The binder, a nanobody, covered a surface made mostly of β-strands and edged by loops, where hydrophobic and charged side chains lay close together. This surface belonged to a DUF4178 domain-containing protein from Synechococcales. All structures were computer models, and the effects on binding were predicted from them rather than measured.

Target sequence, possibly one domain of the protein: MPQQRTLFNLQVGDVVQHLSRDWIVENTLVFDQEGFQWQEYYLRDGAEGVWLVVVDDDRIELSWMHQVPPEEVSVLFPLRDELVYQGIRYRLAEKGIANYRKTSRGSQQGGPCRFYDYAAPFDRVLSVEIYSASELLADSGEIEMCVGVRITPEALTLLPGDGRSVYS

Starting nanobody: QVQLVESGGGLVQAGGSLRLSCAASGFNFRSFEMNWFRRAPGKEREFVAAIGPSASNTFYTDSVQGRFTISRDHAKNTVSLQMNSLRPEDTAVYYCAADDLQKASPDDYWGQGTRVTVSA

Co-folded model of the target and the binder:
């Protein structure tokens, strides 16, 4: 019997339906901070990519995010408890270090990540993630900045893929 | 009440080694993330390394990866930074910092710093 997909067991090639579009899971990441785990999925629809962040902390919290060029490319000092981006004031909600394991088609990688998660009114979220010499940073350097919104699980439909449909 | 006291800095030639130590008191050391930062002359303070409460998670800035090792000792309430293969660009004042993972707080605790000079 085919395994039912959940927000916690998506695999490369699976489909996430959101915003009347089909998004193909290209990468899965599992993060571990002191035994607390969460998932991030890199999703593609043609040339467009987004991140789906899945955290189970007393309740499922989802964020739908896109990568933006960092305005500040160095973390020489701990980021402040407030960050202004494009006129919006974000407040620091969580920070720390975690280890991740990334699964792509045909490969697995892992390493440490230093992260800062910010929130603003109207379900706005902003993340700064700093990676040490990882494939995730190949195009953007070692700092990855994302912005997005919190969404509900009811906004998504999850479908298993055949592993062949989009990447070949 | 909270104290972070760094030690172990000094003058060393390129290629040499130093071990920095930070003694912590006045807080629940076991529950904090411990960090090392550094400030080179004329530059902003920059992140060097971090270690989680259980020591299972560590992070290093790219320029020190493979050369520096952060560690902690819960019995002694200390965090250490073993610095190998030192380069002149590692010259800086090194600061110990403590961050309470139970709070998203700007109130990190900082030490006074220890100076490291790496001669060519």
């Amino acid at each position: 019997m085919p395994q039912q997909r959940t927000l916690f067991n998506l695999q490369v090639g699976d489909v996430v339906q959101h915003l009347s579009r089909d998004w193909i899971v290209e990468n899965t990441l599992v993060f571990d901070q002191e035994g607390f785990q969460w998932q991030e999925y890199y999703l593609r629809d043609g040339a467009e990519g987004v991140w789906l962040v899945v955290v189970d902390d007393d309740r499922i919290e989802l964020s739908w995010m896109h990568q933006v060029p960092p305005e500040e490319v160095s973390v020489l000092f701990p980021l402040r408890d407030e960050l202004v981006y494009q006129g919006i004031r974000y407040r620091l909600a969580e920070k720390g270090i975690a280890n991740y394991r990334k699964t792509s088609r045909g490969s697995q990688q892992g390493g440490p990540c230093r992260f800062y998660d910010y929130a603003a009114p109207f379900d706005r979220v902003l993340s700064v993630e700093i990676y040490s010499a990882s494939e995730l940073l190949a195009d953007s350097g070692e700092i990855e900045m994302c912005v997005g919104v919190r969404i509900t699980p009811e906004a998504l439909t999850l479908l298993p893929g055949d592993g062949r449909s989009v990447y070949s | 009440q909270v104290q972070l006291v760094e030690s172990g800095g000094g003058l060393v030639q390129a290629g040499g080694s130093l071990r920095l130590s930070c003694a912590a008191s006045g807080f629940n050391f076991r529950s904090f993330e411990m960090n090392w930062f550094r400030r080179a002359p004329g530059k902003e303070r920059e992140f060097v390394a971090a270690i989680g409460p259980s020591a299972s998670n560590t992070f290093y800035t790219d320029s020190v990866q493979g050369r520096f090792t952060i560690s902690r000792d819960h019995a002694k309430n200390t965090v250490s930074l073993q610095m190998n293969s030192l380069r002149p660009e590692d010259t800086a004042v090194y600061y110990c910092a403590a961050d309470d993972l139970q709070k998203a707080s700007p109130d990190d605790y900082w030490g006074q710093g220890t100076r490291v000079t790496v001669s060519a």

Numbering ran sequentially along each chain, not by an antibody scheme. Each step made one substitution in the template, the best design up to that point.

Step 1, N35P in CDR1: a far worse binder, by prediction. The binder's N35 had hydrogen-bonded to target R114, and with proline the complex could not be modelled reliably. Proline lacks both the side-chain amide and a backbone NH, so it may have cost that bond and disturbed the local fold.

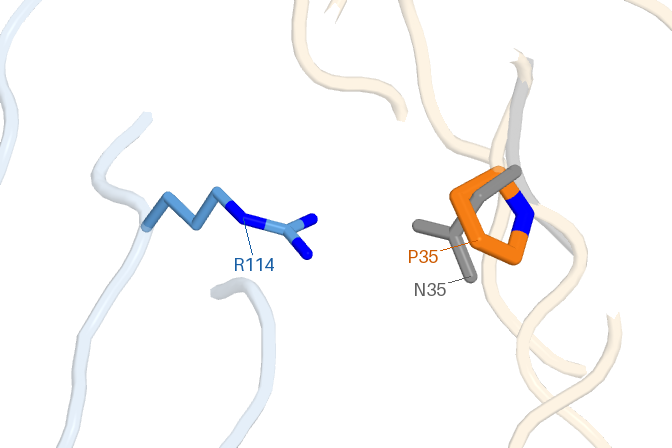
N35P laid onto the template's pose, with the old side chain in gray, the new one in orange and target R114 in blue. Only one of the repeated predictions is pictured each time, with dashes for its possible hydrogen bonds; the description keeps to bonds found in a majority of the models.

In step 2, the CDR2 variant S54A behaved in the model as a severely compromised binder. S54 had hydrogen-bonded to target E34 through both backbone and side chain, whereas the variant had no dependable placement. Alanine removes only the hydroxyl, which suggested that this group mattered for holding the glutamate.

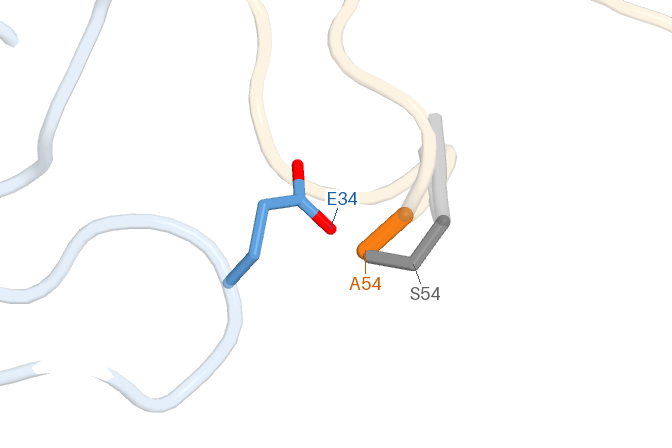
S54A laid onto the template's pose, beside target E34.

For predicted binding, A50M in CDR2 was very harmful in step 3. The small A50 side chain had rested against target I97, and no convincing complex emerged with methionine. The space there was probably too tight for a long side chain.

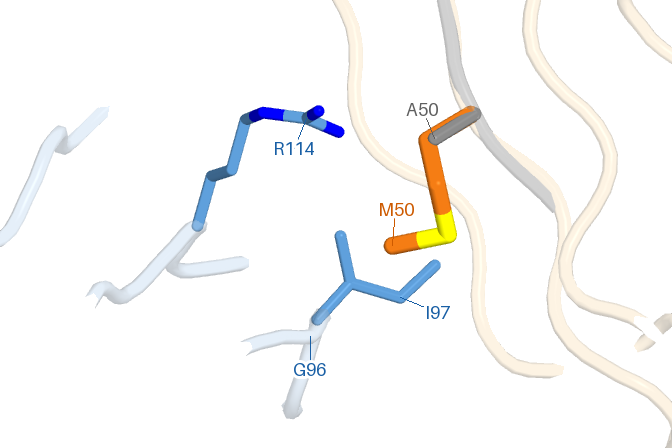
A50M laid onto the template's pose, with target G96, I97 and R114.

Step 4, F59H in CDR2: a much worse predicted binder. F59 had lain across a broad patch formed by target I97, P112, C113, R114, I130 and Y131. The variant could not be placed with confidence, perhaps because a smaller, more polar ring covered that patch poorly.

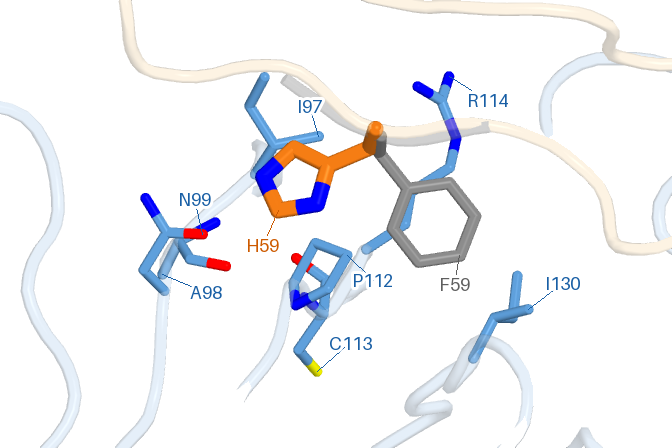
F59H laid onto the template's pose, among target residues including I97, P112, R114 and I130.

In step 5, the CDR3 variant L101R was predicted to be a compromised binder. L101 had only grazed target Q33, K95 and G96, and the arginine variant's binding mode was uncertain. Such light contacts explained little, although a positive charge near K95 may have been unfavorable.

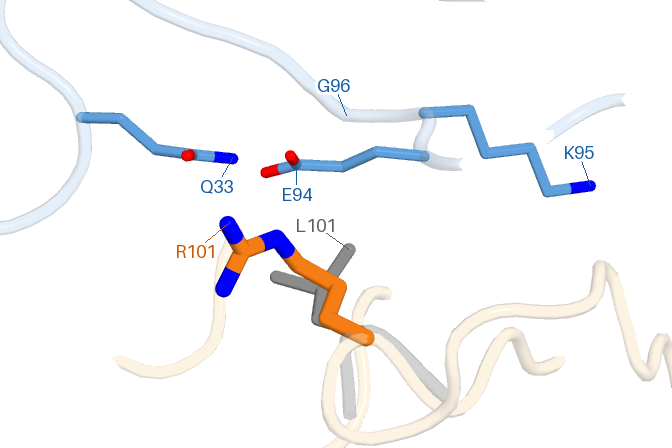
L101R with target Q33, E94, K95 and G96.

For modelled binding, G52S in CDR2 was beneficial in step 6. Glycine had scarcely reached target E34 and I97, while serine pressed against E34 and hydrogen-bonded to it. The binder's S56 also gained a hydrogen bond to E34, and its N57 traded one with target N99 for one with the E34 backbone. The added hydroxyl seemed to help gather the loop around the glutamate, and this variant became the template.

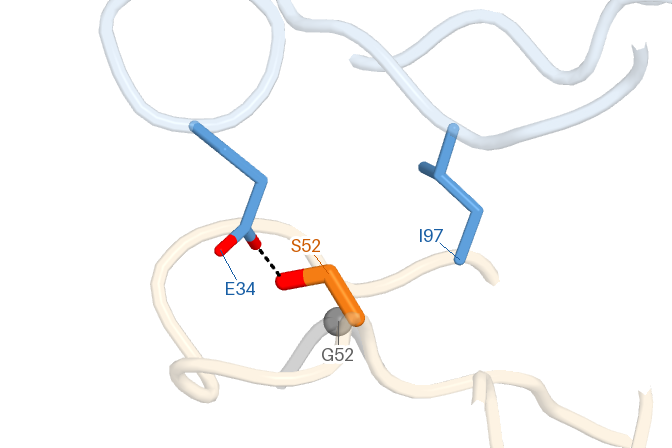
G52S with target E34 and I97.

Step 7, E33L in CDR1: a far worse binder in the calculations. The binder's E33 had leaned on target I97 in the template, and leucine left no trustworthy complex. That contact alone did not explain the result. In the starting design, however, E33 had bonded to the I97 backbone and formed a salt bridge with target R114, hinting at a polar role that leucine could not fill.

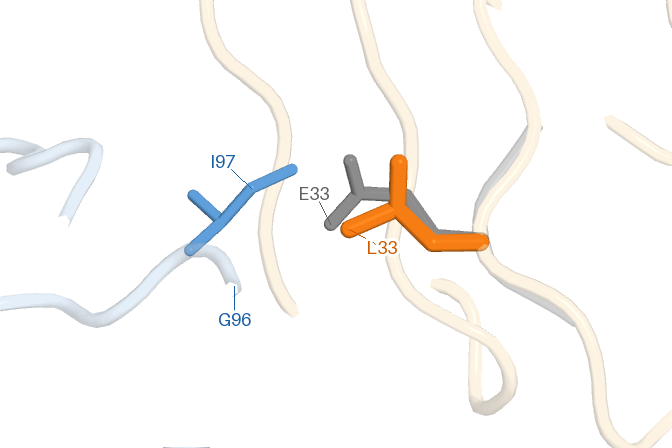
E33L laid onto the template's pose, with target G96 and I97.

In step 8, the CDR2 variant N57H behaved computationally as a badly compromised binder. N57 had hydrogen-bonded to the backbone of target D32 and E34 while touching I97. With histidine the arrangement was unresolved, possibly because the rigid ring fitted poorly so near the target's backbone.

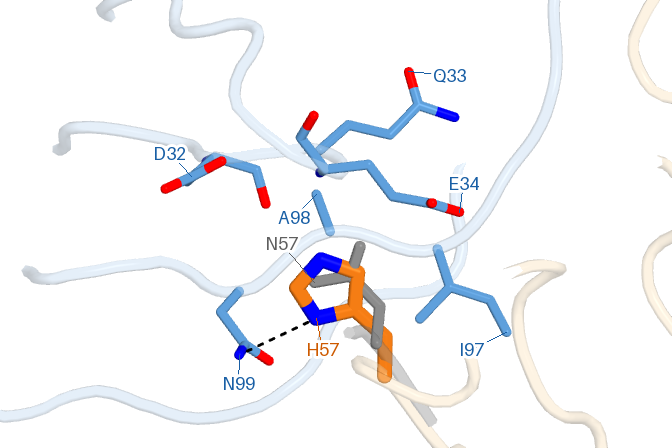
N57H with target D32 to E34 and I97 to N99.

For predicted binding, N57A at the same position was highly beneficial in step 9. Alanine gave up the asparagine's hydrogen bonds but stayed against target I97. Elsewhere, the binder's E33 met target G96, its framework E44 formed a salt bridge with target R80, and its S56 backbone bonded to target N99. The lost bonds were apparently dispensable, and a nonpolar side chain may have let the loop settle better. The template now carried G52S and N57A.

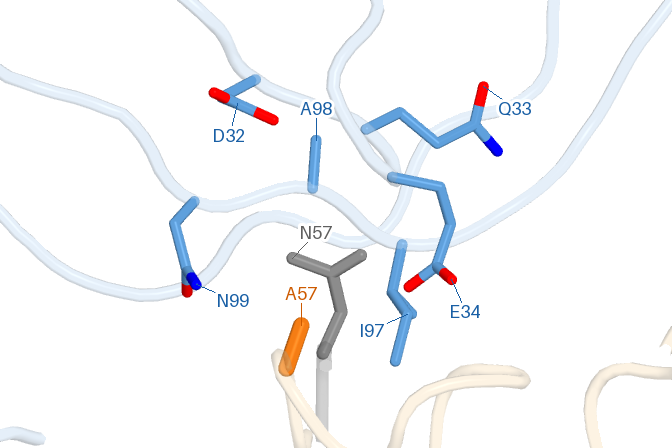
N57A with target D32 to E34 and I97 to N99.

Step 10, A50I in CDR2: a worse binder, as modelled. Isoleucine kept alanine's contact with target I97 and also reached R114, but the nanobody shifted. Its E33 and D99 formed salt bridges with R114 and its L101 met target K95, while its F47 left R114, its S52 left I97 and its E44 parted from target R80. As with methionine, extra bulk seemed hard to accommodate here, and the new contacts did not compensate.

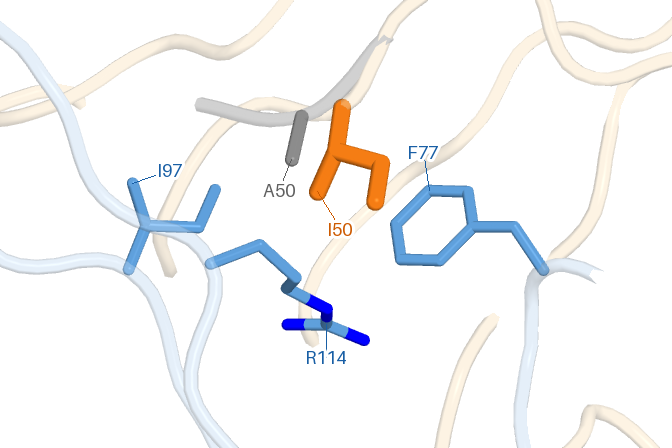
A50I with target F77, I97 and R114.

In step 11, the CDR2 variant S52Q came out of the prediction as a severely compromised binder. S52 had hydrogen-bonded to target E34 and sat against I97, and glutamine yielded no reliable fit. Glutamine can also donate hydrogen bonds, so its length was the likelier problem.

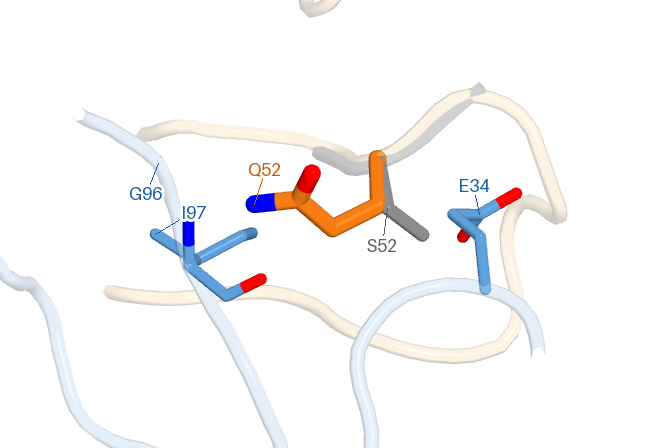
S52Q laid onto the template's pose, with target E34, G96 and I97.

For computed binding, P106R in CDR3 was essentially inconsequential in step 12. Proline had contacted target D81, L92 and K95, of which arginine kept only D81, without a salt bridge. In the framework, F37 gained contact with target P78 and E44 lost its pairing with target R80. Gains and losses may have cancelled, and the template kept its proline.

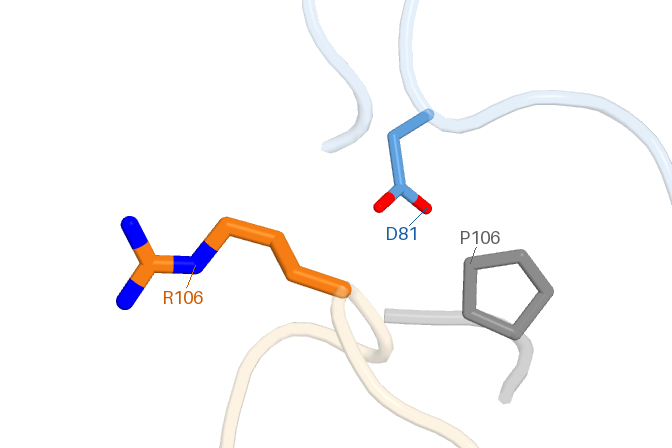
P106R beside target D81, with the template laid onto the variant's pose.

Step 13, P106L: a better predicted binder. Leucine kept proline's contacts with target L92 and K95, added R80 and Y116, and hydrogen-bonded to D81 through its backbone. The binder's L101 also came against K95, although its E33, E44 and S52 lost their respective contacts with target G96, R80 and I97. A branched hydrophobic side chain probably suited the L92 and Y116 surface, and the freed backbone NH may have helped, though arginine offered one too without benefit. P106L joined the template.

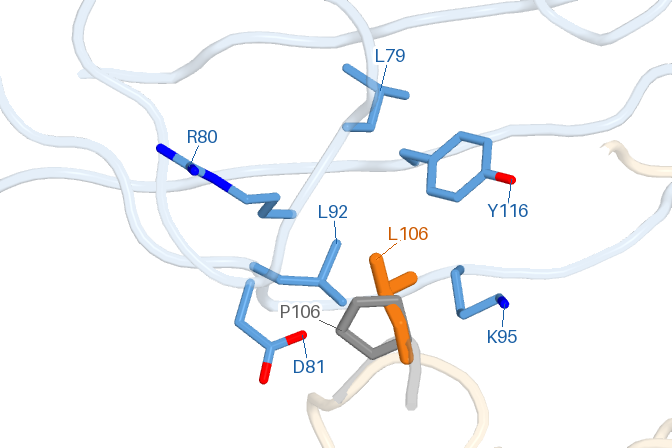
P106L with target L79, R80, D81, L92, K95 and Y116.

In step 14, the CDR2 variant A57I behaved in the model as an improved binder. Where alanine had touched only target I97, isoleucine extended along I97, A98 and N99. The binder's S52 closed against target E34 and I97, and its D100 backbone bonded to target K95, while its P53 lost contact with E34 and its S56 lost the backbone bond to N99. Set beside histidine, this suggested that nonpolar character and shape mattered more here than small size. Isoleucine replaced alanine in the template.

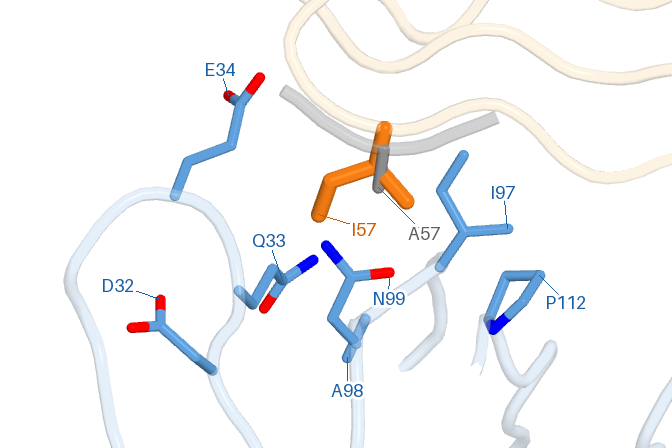
A57I among target residues including E34, I97, A98, N99 and P112.

For predicted binding, S56G in CDR2 made little difference in step 15. Serine had hydrogen-bonded to target E34, whereas glycine merely brushed E34 and N99. That bond was perhaps redundant, given the binder's S52 and S54 nearby. The substitution was not carried forward.

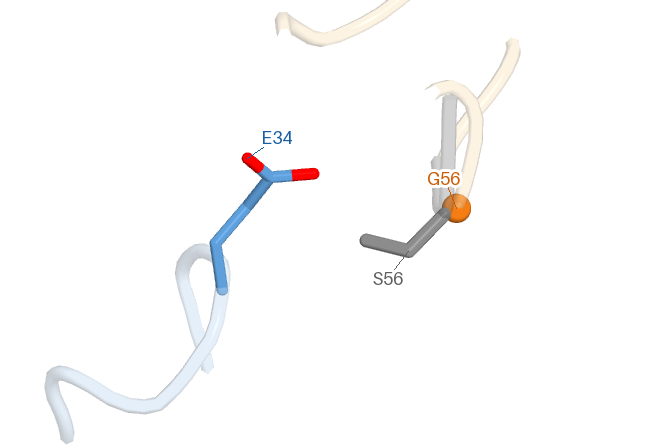
S56G beside target E34.

The best design overall was the one from step 14. It carried G52S, N57I and P106L relative to the starting nanobody and was predicted to bind far better, with a confidently modelled interface.

Final nanobody: QVQLVESGGGLVQAGGSLRLSCAASGFNFRSFEMNWFRRAPGKEREFVAAISPSASITFYTDSVQGRFTISRDHAKNTVSLQMNSLRPEDTAVYYCAADDLQKASLDDYWGQGTRVTVSA

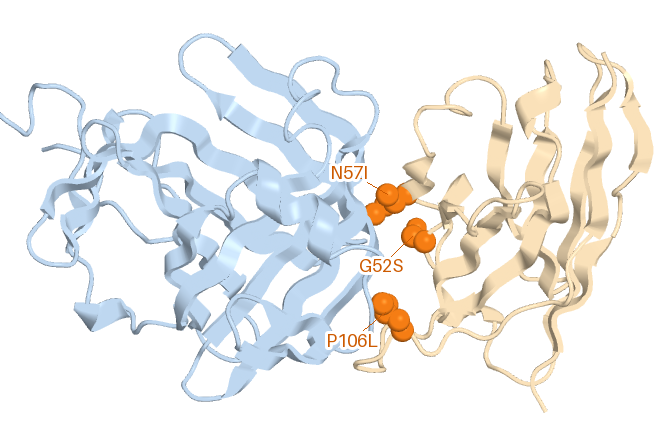
The whole final complex, with the target in pale blue, the binder in pale orange and the side chains that differ from the start as orange spheres.

Taken together, the predictions favored small hydroxyl side chains at binder positions 52 and 54 to hold target E34, while the one at 56 was optional. Around target I97 they favored nonpolar residues matched to the available space: alanine at binder position 50, isoleucine at 57, and phenylalanine at 59 over the adjoining P112, R114 and I130 patch. In CDR3 they favored leucine at 106 against target L92 and Y116. They also favored keeping the binder's E33, N35 and L101, though each was tested against only one replacement, and the salt bridge from its D99 to target K95 was never probed. They disfavored extra bulk at binder position 50, a long side chain at 52, loss of the hydroxyl at 54, histidine at 57 or 59, leucine at 33, proline at 35 and arginine at 101.